Mutating a nanobody against a ketosteroid isomerase-like protein

The starting design was a 122-residue nanobody modelled against the helices and strands of its target, a ketosteroid isomerase-like protein from Bacillales. All structures and outcomes here came from computation, not experiment.

Target sequence: MLRSLNQFIQEYERATNTHDFNQVRPLIKWDAVYFFSDGAFRGIEEIEAVFNRNWNTIQDETYRITDVEWLSYSDTMATCIYHYYWRGFFKGEVREGRGRGTNIMVKEDGKWKMIHEHLSPLPK

Starting nanobody, numbered sequentially rather than by an antibody scheme: DVQLVESGGGLVQPGGSLRLSCAASGFIPSDDFMGWFRQAPGKEREFIGAISLSNRFKFYAVSEKGRFTISRDNSKNTLYLQMNSLRPEDTAVYYCAAGDDFDRDDDSADYWGQGTLVTVSS

Predicted starting complex, target first:
């Protein structure tokens, strides 16, 4: 159980770093809800649009998830908190950001899927 | 072959703190776990928490969150359990464990230490 939860986070990180939503889509439930600092995105279509927008805005973005703590977990549902860090380029200049995330996931047909992600940038 | 040796147990007053150590010898893969369990008199062994050896992932039993902290020193291959605000019901033998996966509801770890006794009493 614990290994499968960690492997899911690692796969989510890997898929995100491909900058190809076809890699990310299987890891997200169709009716998931994502809160980013710039909006709320409900359902897989809005989530895909915002992922693609972000990848098109920041070139060569790398994204890391660290300090993962599992707050609650079972065979079918889990919640974690973590730190994130991203780095890339905007019009040739280095841009980076840090913050905290809260994610909720469910196991559906033997596969983990995200149902919620909430990212909060660290205070300036 | 992996061997685990706990230390740091003893008698402590309620409200006190104690840090347990678990020295590991032998190789444990970085995505495997080390963790802590305890067994109070007349009770089943219960999970306290675990950390991946990369230190990237931590798990805690919900009932122990906020009082106990698991950490690991990679350079010394040593797992720690910091226990704060100790209560008489924390009296137990504390075991270090290692393995490729843990199940919260059974003793599926591959390797176990001998245990260290913690007594919380005035």
């Amino acid at each position: 159980m614990l290994r499968s939860l960690n492997q899911f986070i690692q796969e989510y990180e890997r898929a995100t770093n491909t900058h190809d939503f076809n890699q990310v889509r299987p890891l997200i439930k169709w009716d998931a809800v994502y809160f980013f600092s710039d909006g709320a995105f409900r359902g897989i279509e809005e989530i895909e649009a915002v992922f693609n927008r972000n990848w098109n805005t920041i070139q060569d973005e790398t994204y890391r998830i660290t300090d993962v703590e599992w707050l609650s977990y079972s065979d079918t549902m889990a919640t974690c908190i973590y730190h994130y860090y991203w780095r890339g380029f905007f019009k040739g200049e280095v841009r980076e950001g840090r913050g905290r995330g809260t994610n909720i996931m469910v196991k559906e047909d033997g596969k983990w899927k995200m149902i919620h992600e909430h990212l909060s940038p660290l205070p300036k | 072959d992996v061997q685990l040796v706990e230390s740091g147990g003893g008698l402590v007053q309620p409200g006190g703190s104690l840090r347990l150590s678990c020295a590991a010898s032998g190789f444990i893969p970085s995505d495997d776990f080390m963790g802590w369990f305890r067994q109070a008199p007349g009770k089943e062994r219960e999970f306290i928490g675990a950390i991946s050896l990369s230190n990237r992932f931590k798990f805690y039993a919900v009932s122990e969150k906020g009082r106990f902290t698991i950490s690991r020193d990679n350079s010394k291959n040593t797992l720690y359990l910091q226990m704060n605000s100790l209560r008489p019901e924390d009296t137990a033998v504390y075991y270090c464990a290692a393995g490729d996966d843990f199940d919260r509801d059974d003793d599926s770890a591959d390797y176990w230490g001998q245990g260290t006794l913690v007594t919380v009493s005035s």

The binder's CDR2 loop lay along a target strand, with Arg56 and Lys58 pairing backbone to backbone with the target's Val68 and Trp70 segment. Beside them, binder Phe57 and Phe59 rested against both helix and strand. Aspartates in CDR1 formed salt bridges with target Arg3, while CDR3 met the target's N-terminus and Tyr73. This design was the first lead.

1. Phe33Gln + Phe57Ser + Arg104Trp was predicted to impair binding severely. In the starting binder, Phe33 had touched target Leu2 and Arg3, Phe57 had covered target Asn6, Ile9, Gln10 and Val68, and Arg104 had reached target Met1 and Tyr73. The mutant could not be placed reliably. Lost aromatic packing was a plausible cause, but no single mutation could be blamed.

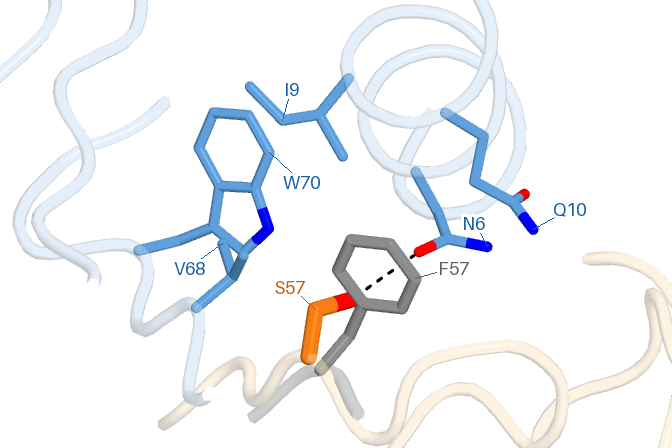
Phe57Ser beside target Asn6, Ile9, Gln10 and Val68, with the old side chain gray, the new one orange and target residues blue. The close-ups each come from a single predicted structure, whose polar contacts are dashed; the discussion ignores those that don't recur across predictions.

2. In the Ile28Leu + Phe33Leu + Arg104Tyr mutant, the binder's predicted hold was stronger. Binder residue 28 had no consistent contact before or after. Leu33 kept target Leu2 but released Arg3, and Tyr104 still lay against target Met1 and Tyr73, without arginine's hydrogen bond to the Tyr73 backbone. These losses did not explain the gain. The mutant became the current lead.

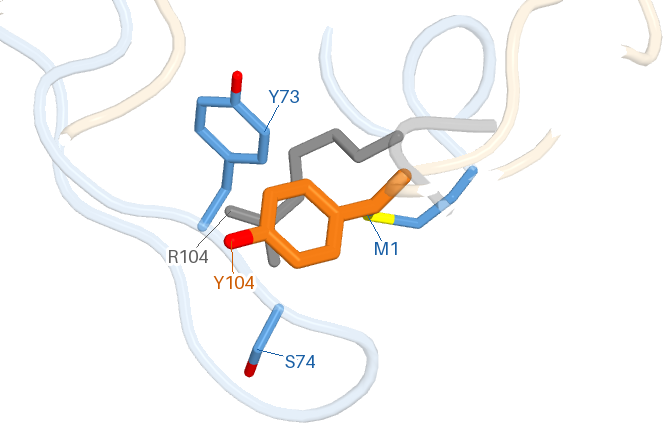
Arg104Tyr beside target Met1, Tyr73 and Ser74.

3. Arg56Lys + Phe59Tyr lowered the computed affinity. Lys56 preserved arginine's salt bridge to target Glu13 and its bonds to the Ile65 and Val68 backbone, while the Tyr59 hydroxyl added a hydrogen bond to target Asn6. Elsewhere, binder Asp31 gained a salt bridge to target Arg3, but binder Tyr60 lost target Glu69 and Tyr73, and Tyr104 lost target Met1. Those losses may have outweighed the new polar contacts, and the current lead stayed.

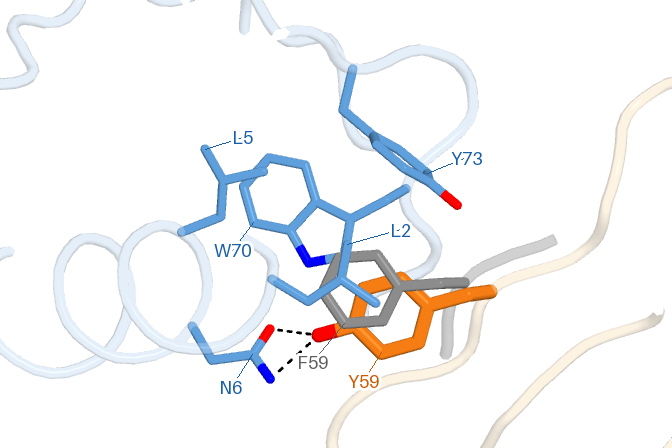
Phe59Tyr among target Leu2, Asn6, Trp70 and Tyr73.

4. Binding after Phe59Tyr + Phe102Val was predicted to be stronger. This time Tyr59 sat against target Leu2, Trp70 and Tyr73 without reaching Asn6. Val102 only grazed target Leu2, where phenylalanine had both packed and made a backbone hydrogen bond. Binder Asp100 and Asp103 gained packing against target Arg3 and Leu2 respectively, although binder Tyr60 lost its bond to target Tyr73 and Tyr104 left target Met1. The smaller valine may have let CDR3 resettle, but neither mutation was tested alone. Both entered the current lead.

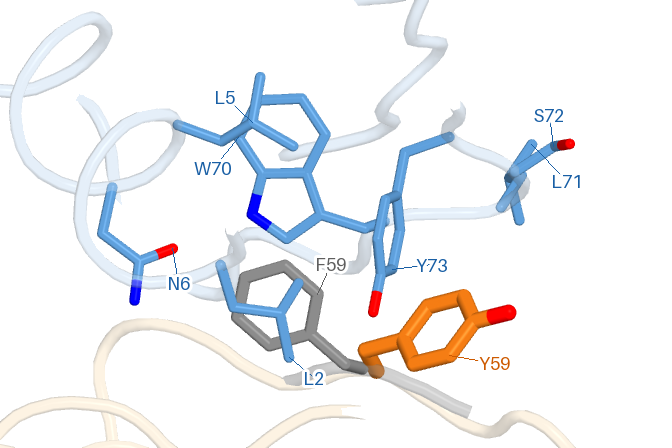
Phe59Tyr with target Leu2, Asn6 and Trp70 through Tyr73.

5. The modelled effect of Phe57Val + Asp100Glu was highly unfavorable for binding. Binder Phe57 had spanned the target's helix and strand, and Asp100 had held target Arg3 through packing and a backbone hydrogen bond. No trustworthy complex emerged. Valine may have been too short to replace the ring, though the longer glutamate could also have contributed.

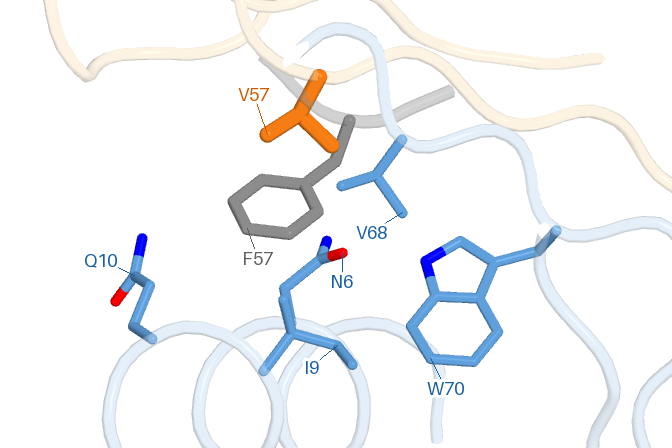
Phe57Val facing target Asn6, Ile9, Gln10 and Val68.

6. Arg56Gly + Phe57Trp brought a large predicted impairment. Glycine removed the side chain that had reached target Glu13 and Ile65, and probably made CDR2 more flexible. Tryptophan may have crowded the site by target Ile9 and Val68. With the mutant's position unresolved, both explanations remained inferences.

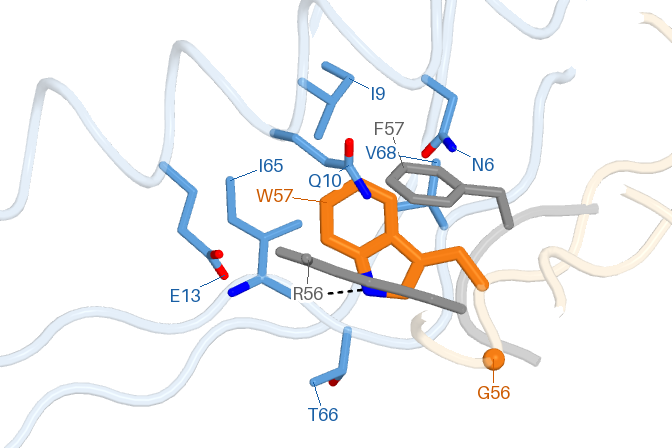
Arg56Gly + Phe57Trp near target Ile9, Gln10, Glu13, Ile65 and Val68.

7. With Tyr104Pro, the binder's modelled grip was far weaker. Proline still touched target Tyr73, as tyrosine had, but the binder's framework residue Phe47 lost contact with target Leu2. Proline restricts the backbone and lacks an amide hydrogen, so it may have distorted CDR3 even while the local contact survived.

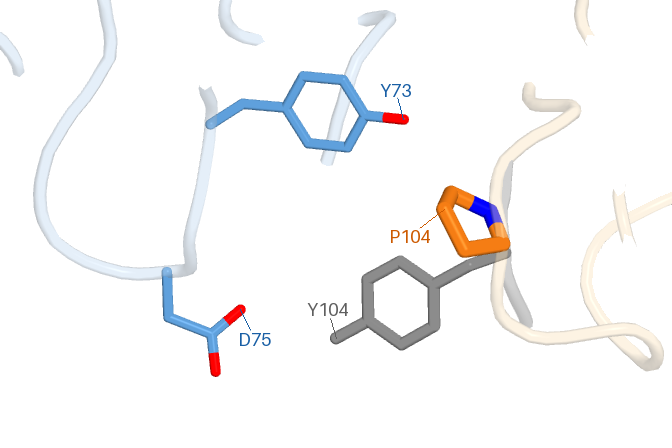
Tyr104Pro beside target Tyr73 and Asp75.

8. Arg56Asp + Tyr59Phe + Val102Ile sent the predicted affinity sharply down, leaving no dependable binding geometry. In the current lead, Arg56 had paired with target Glu13, Tyr59 had lain against target Leu2, Trp70 and Tyr73, and Val102 had brushed target Leu2. The changes at 59 and 102 were conservative, so placing an acid opposite Glu13 was the likeliest cause.

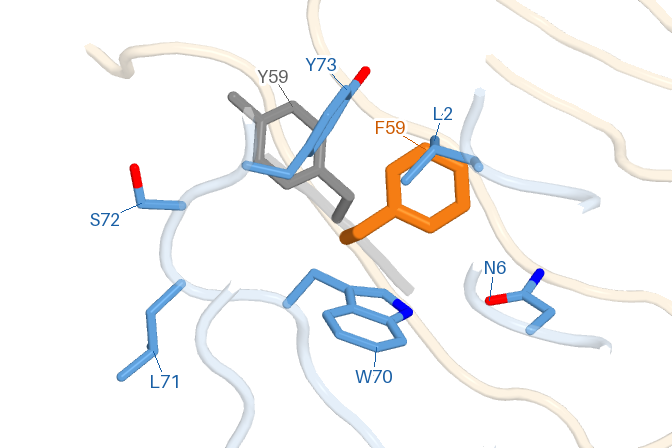
Tyr59Phe, laid onto the earlier design's pose, near target Leu2, Trp70 and Tyr73.

9. Binding after Asp32Glu + Arg56Phe + Asp103Val was expected to be much weaker. Binder Asp32 and Arg56 had formed salt bridges with target Arg3 and Glu13 respectively, and Asp103 had bonded to the backbone of target Met1. Glutamate kept its charge, but phenylalanine and valine side chains cannot make such polar contacts. That may be why no convincing arrangement was found.

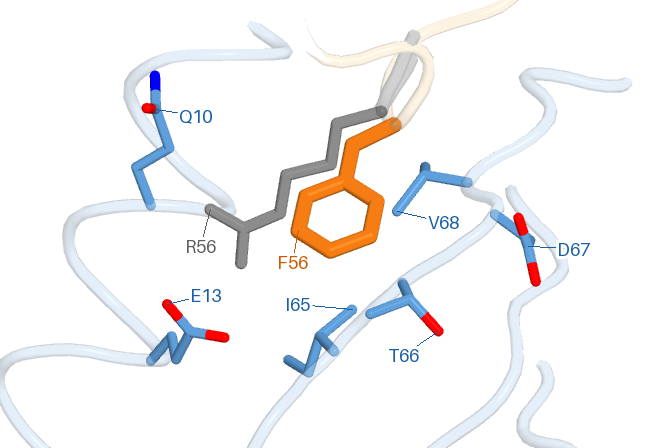
Arg56Phe, superimposed on the earlier design's pose, near target Glu13, Ile65 and Val68.

10. Tyr59Asn + Asp100Gln + Tyr104Leu was computed to be very unfavorable for binding. Both binder tyrosines had leaned on target Tyr73, Tyr59 had also met target Leu2 and Trp70, and Asp100 had adjoined target Arg3. The new contacts were uncertain, but a small, polar asparagine seemed poorly matched to that largely hydrophobic patch.

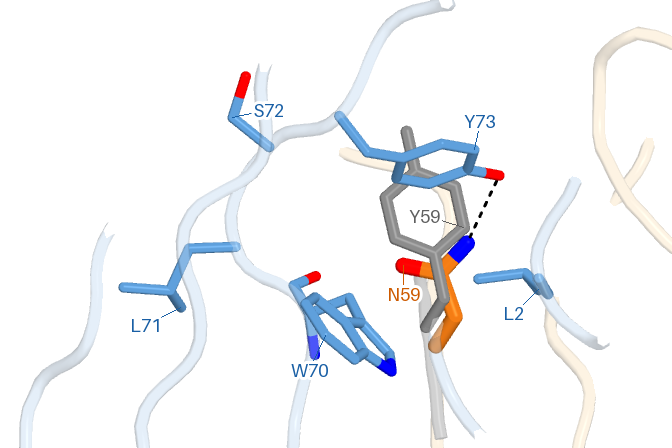
Tyr59Asn among target Leu2, Trp70 and Tyr73.

11. For Arg56Glu + Tyr59Phe + Tyr104Leu, the prediction was a major impairment. The mutant had no well-defined position on the target. Phenylalanine and leucine could in principle have preserved some packing around target Tyr73, whereas Glu56 put a negative charge where arginine had met target Glu13. Repulsion was again plausible, though not isolated.

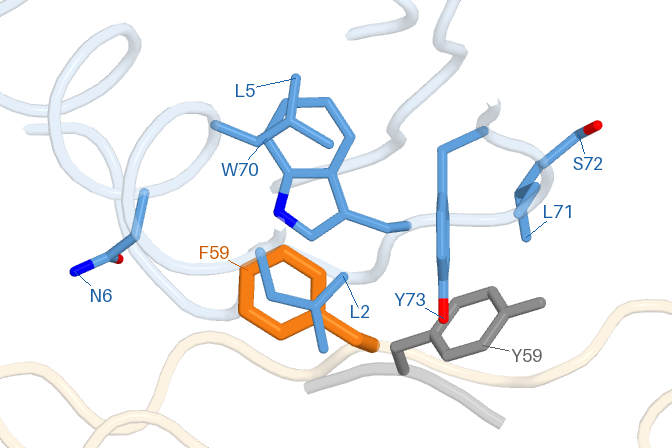
Tyr59Phe beside target Leu2, Asn6, Trp70 and Tyr73.

12. In the Tyr104Arg mutant, the binder's computed hold was stronger. Restoring arginine kept the packing against target Tyr73 and recovered the hydrogen bond to its backbone, while binder Leu33 gained contact with target Arg3. Arginine probably suited the site because its long stem can pack while its tip donates hydrogen bonds. This suggested that mutant 2 had improved through its other mutations, although the background had since changed. Arg104 joined the current lead.

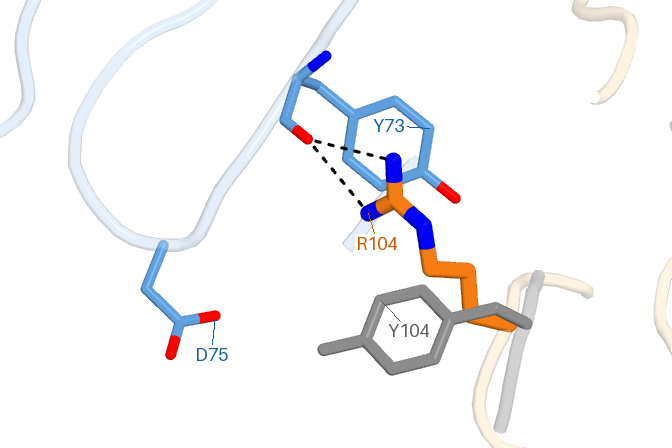
Tyr104Arg beside target Tyr73 and Asp75.

13. Arg56Asn + Arg104Glu cut the modelled affinity steeply, and the complex could not be resolved with confidence. Asparagine lacked the charge that had paired binder Arg56 with target Glu13. Glutamate could not donate the hydrogen bond that Arg104 had offered the backbone of target Tyr73. Either loss, or both, could have been responsible.

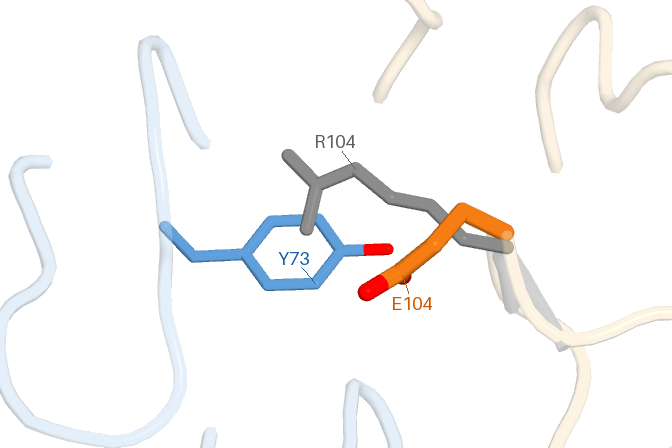
Arg104Glu, laid onto the earlier design's pose, beside target Tyr73.

14. Predicted binding after Asp31Tyr was far weaker. Binder Asp31 had only skimmed target Arg3 and Gln10, and tyrosine found no lasting partner. Binder Asp100 gained a salt bridge to target Arg3, but Phe47 lost target Leu2 and Lys58 lost target Glu69. The light original contact hardly explained so large a drop. Removing a charge near Arg3, or adding bulk, may have shifted the whole binder.

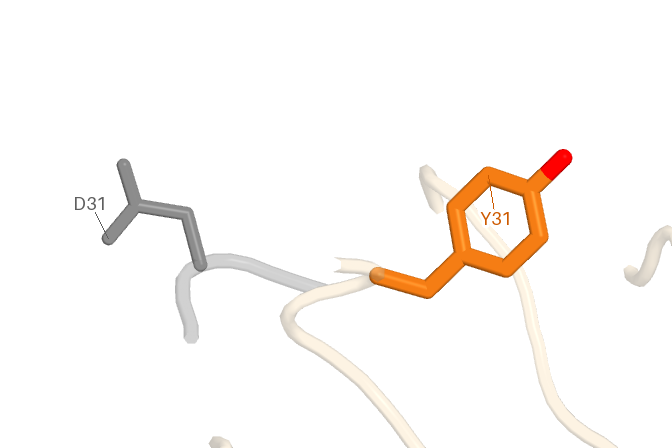
Asp31Tyr, with the old binder laid onto the new pose and no target residue near enough to draw.

15. Arg56His + Lys58Tyr + Tyr59Met had a strongly unfavorable predicted effect on binding. These binder residues had followed the target strand, with Arg56 reaching target Glu13, Lys58 lying against target Glu69, and Tyr59 covering target Leu2, Trp70 and Tyr73. No reliable placement remained. Histidine is shorter than arginine and mostly neutral, and methionine has no ring, so several contacts may have failed together. The current lead was kept.

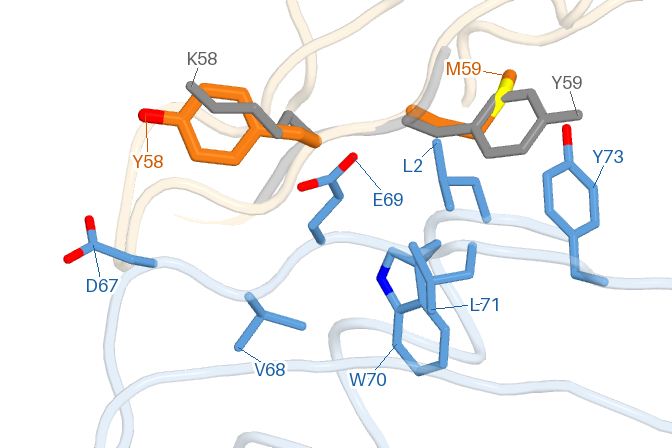
Lys58Tyr + Tyr59Met near target Leu2, Val68, Glu69, Trp70 and Tyr73.

The best design was mutant 12, which differed from the start by Ile28Leu + Phe33Leu + Phe59Tyr + Phe102Val. Its interface was modelled with confidence, and its predicted binding was far better than the starting design's.

Final sequence: DVQLVESGGGLVQPGGSLRLSCAASGFLPSDDLMGWFRQAPGKEREFIGAISLSNRFKYYAVSEKGRFTISRDNSKNTLYLQMNSLRPEDTAVYYCAAGDDVDRDDDSADYWGQGTLVTVSS

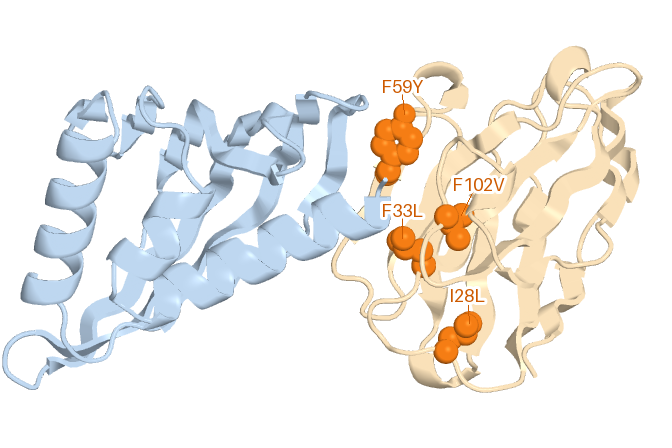
The whole final complex, with the target pale blue, the binder pale orange and side chains that differ from the start as orange spheres.

Against this target, the predictions favored a CDR2 paired with the backbone of target Val68 and Trp70. On the binder, they favored arginine at 56 to meet target Glu13, phenylalanine at 57 over target Ile9 and Val68, and an aromatic ring at 59 against target Leu2, Trp70 and Tyr73. These preferences were inferred from combined mutations, since none of those positions was changed alone.

Around the target's N-terminus and Arg3, the favored binder kept aspartates at 31, 32, 100, 101 and 103, and accepted smaller hydrophobic residues at 33 and 102. At binder position 104, a direct comparison favored arginine, which both packed against and hydrogen-bonded to target Tyr73, over tyrosine.

The clearest things to avoid were proline at 104 and tyrosine at 31, each predicted to be very damaging alone. Every mutant that replaced binder Arg56 or Phe57 also fared worse, so the predictions favored leaving both in place.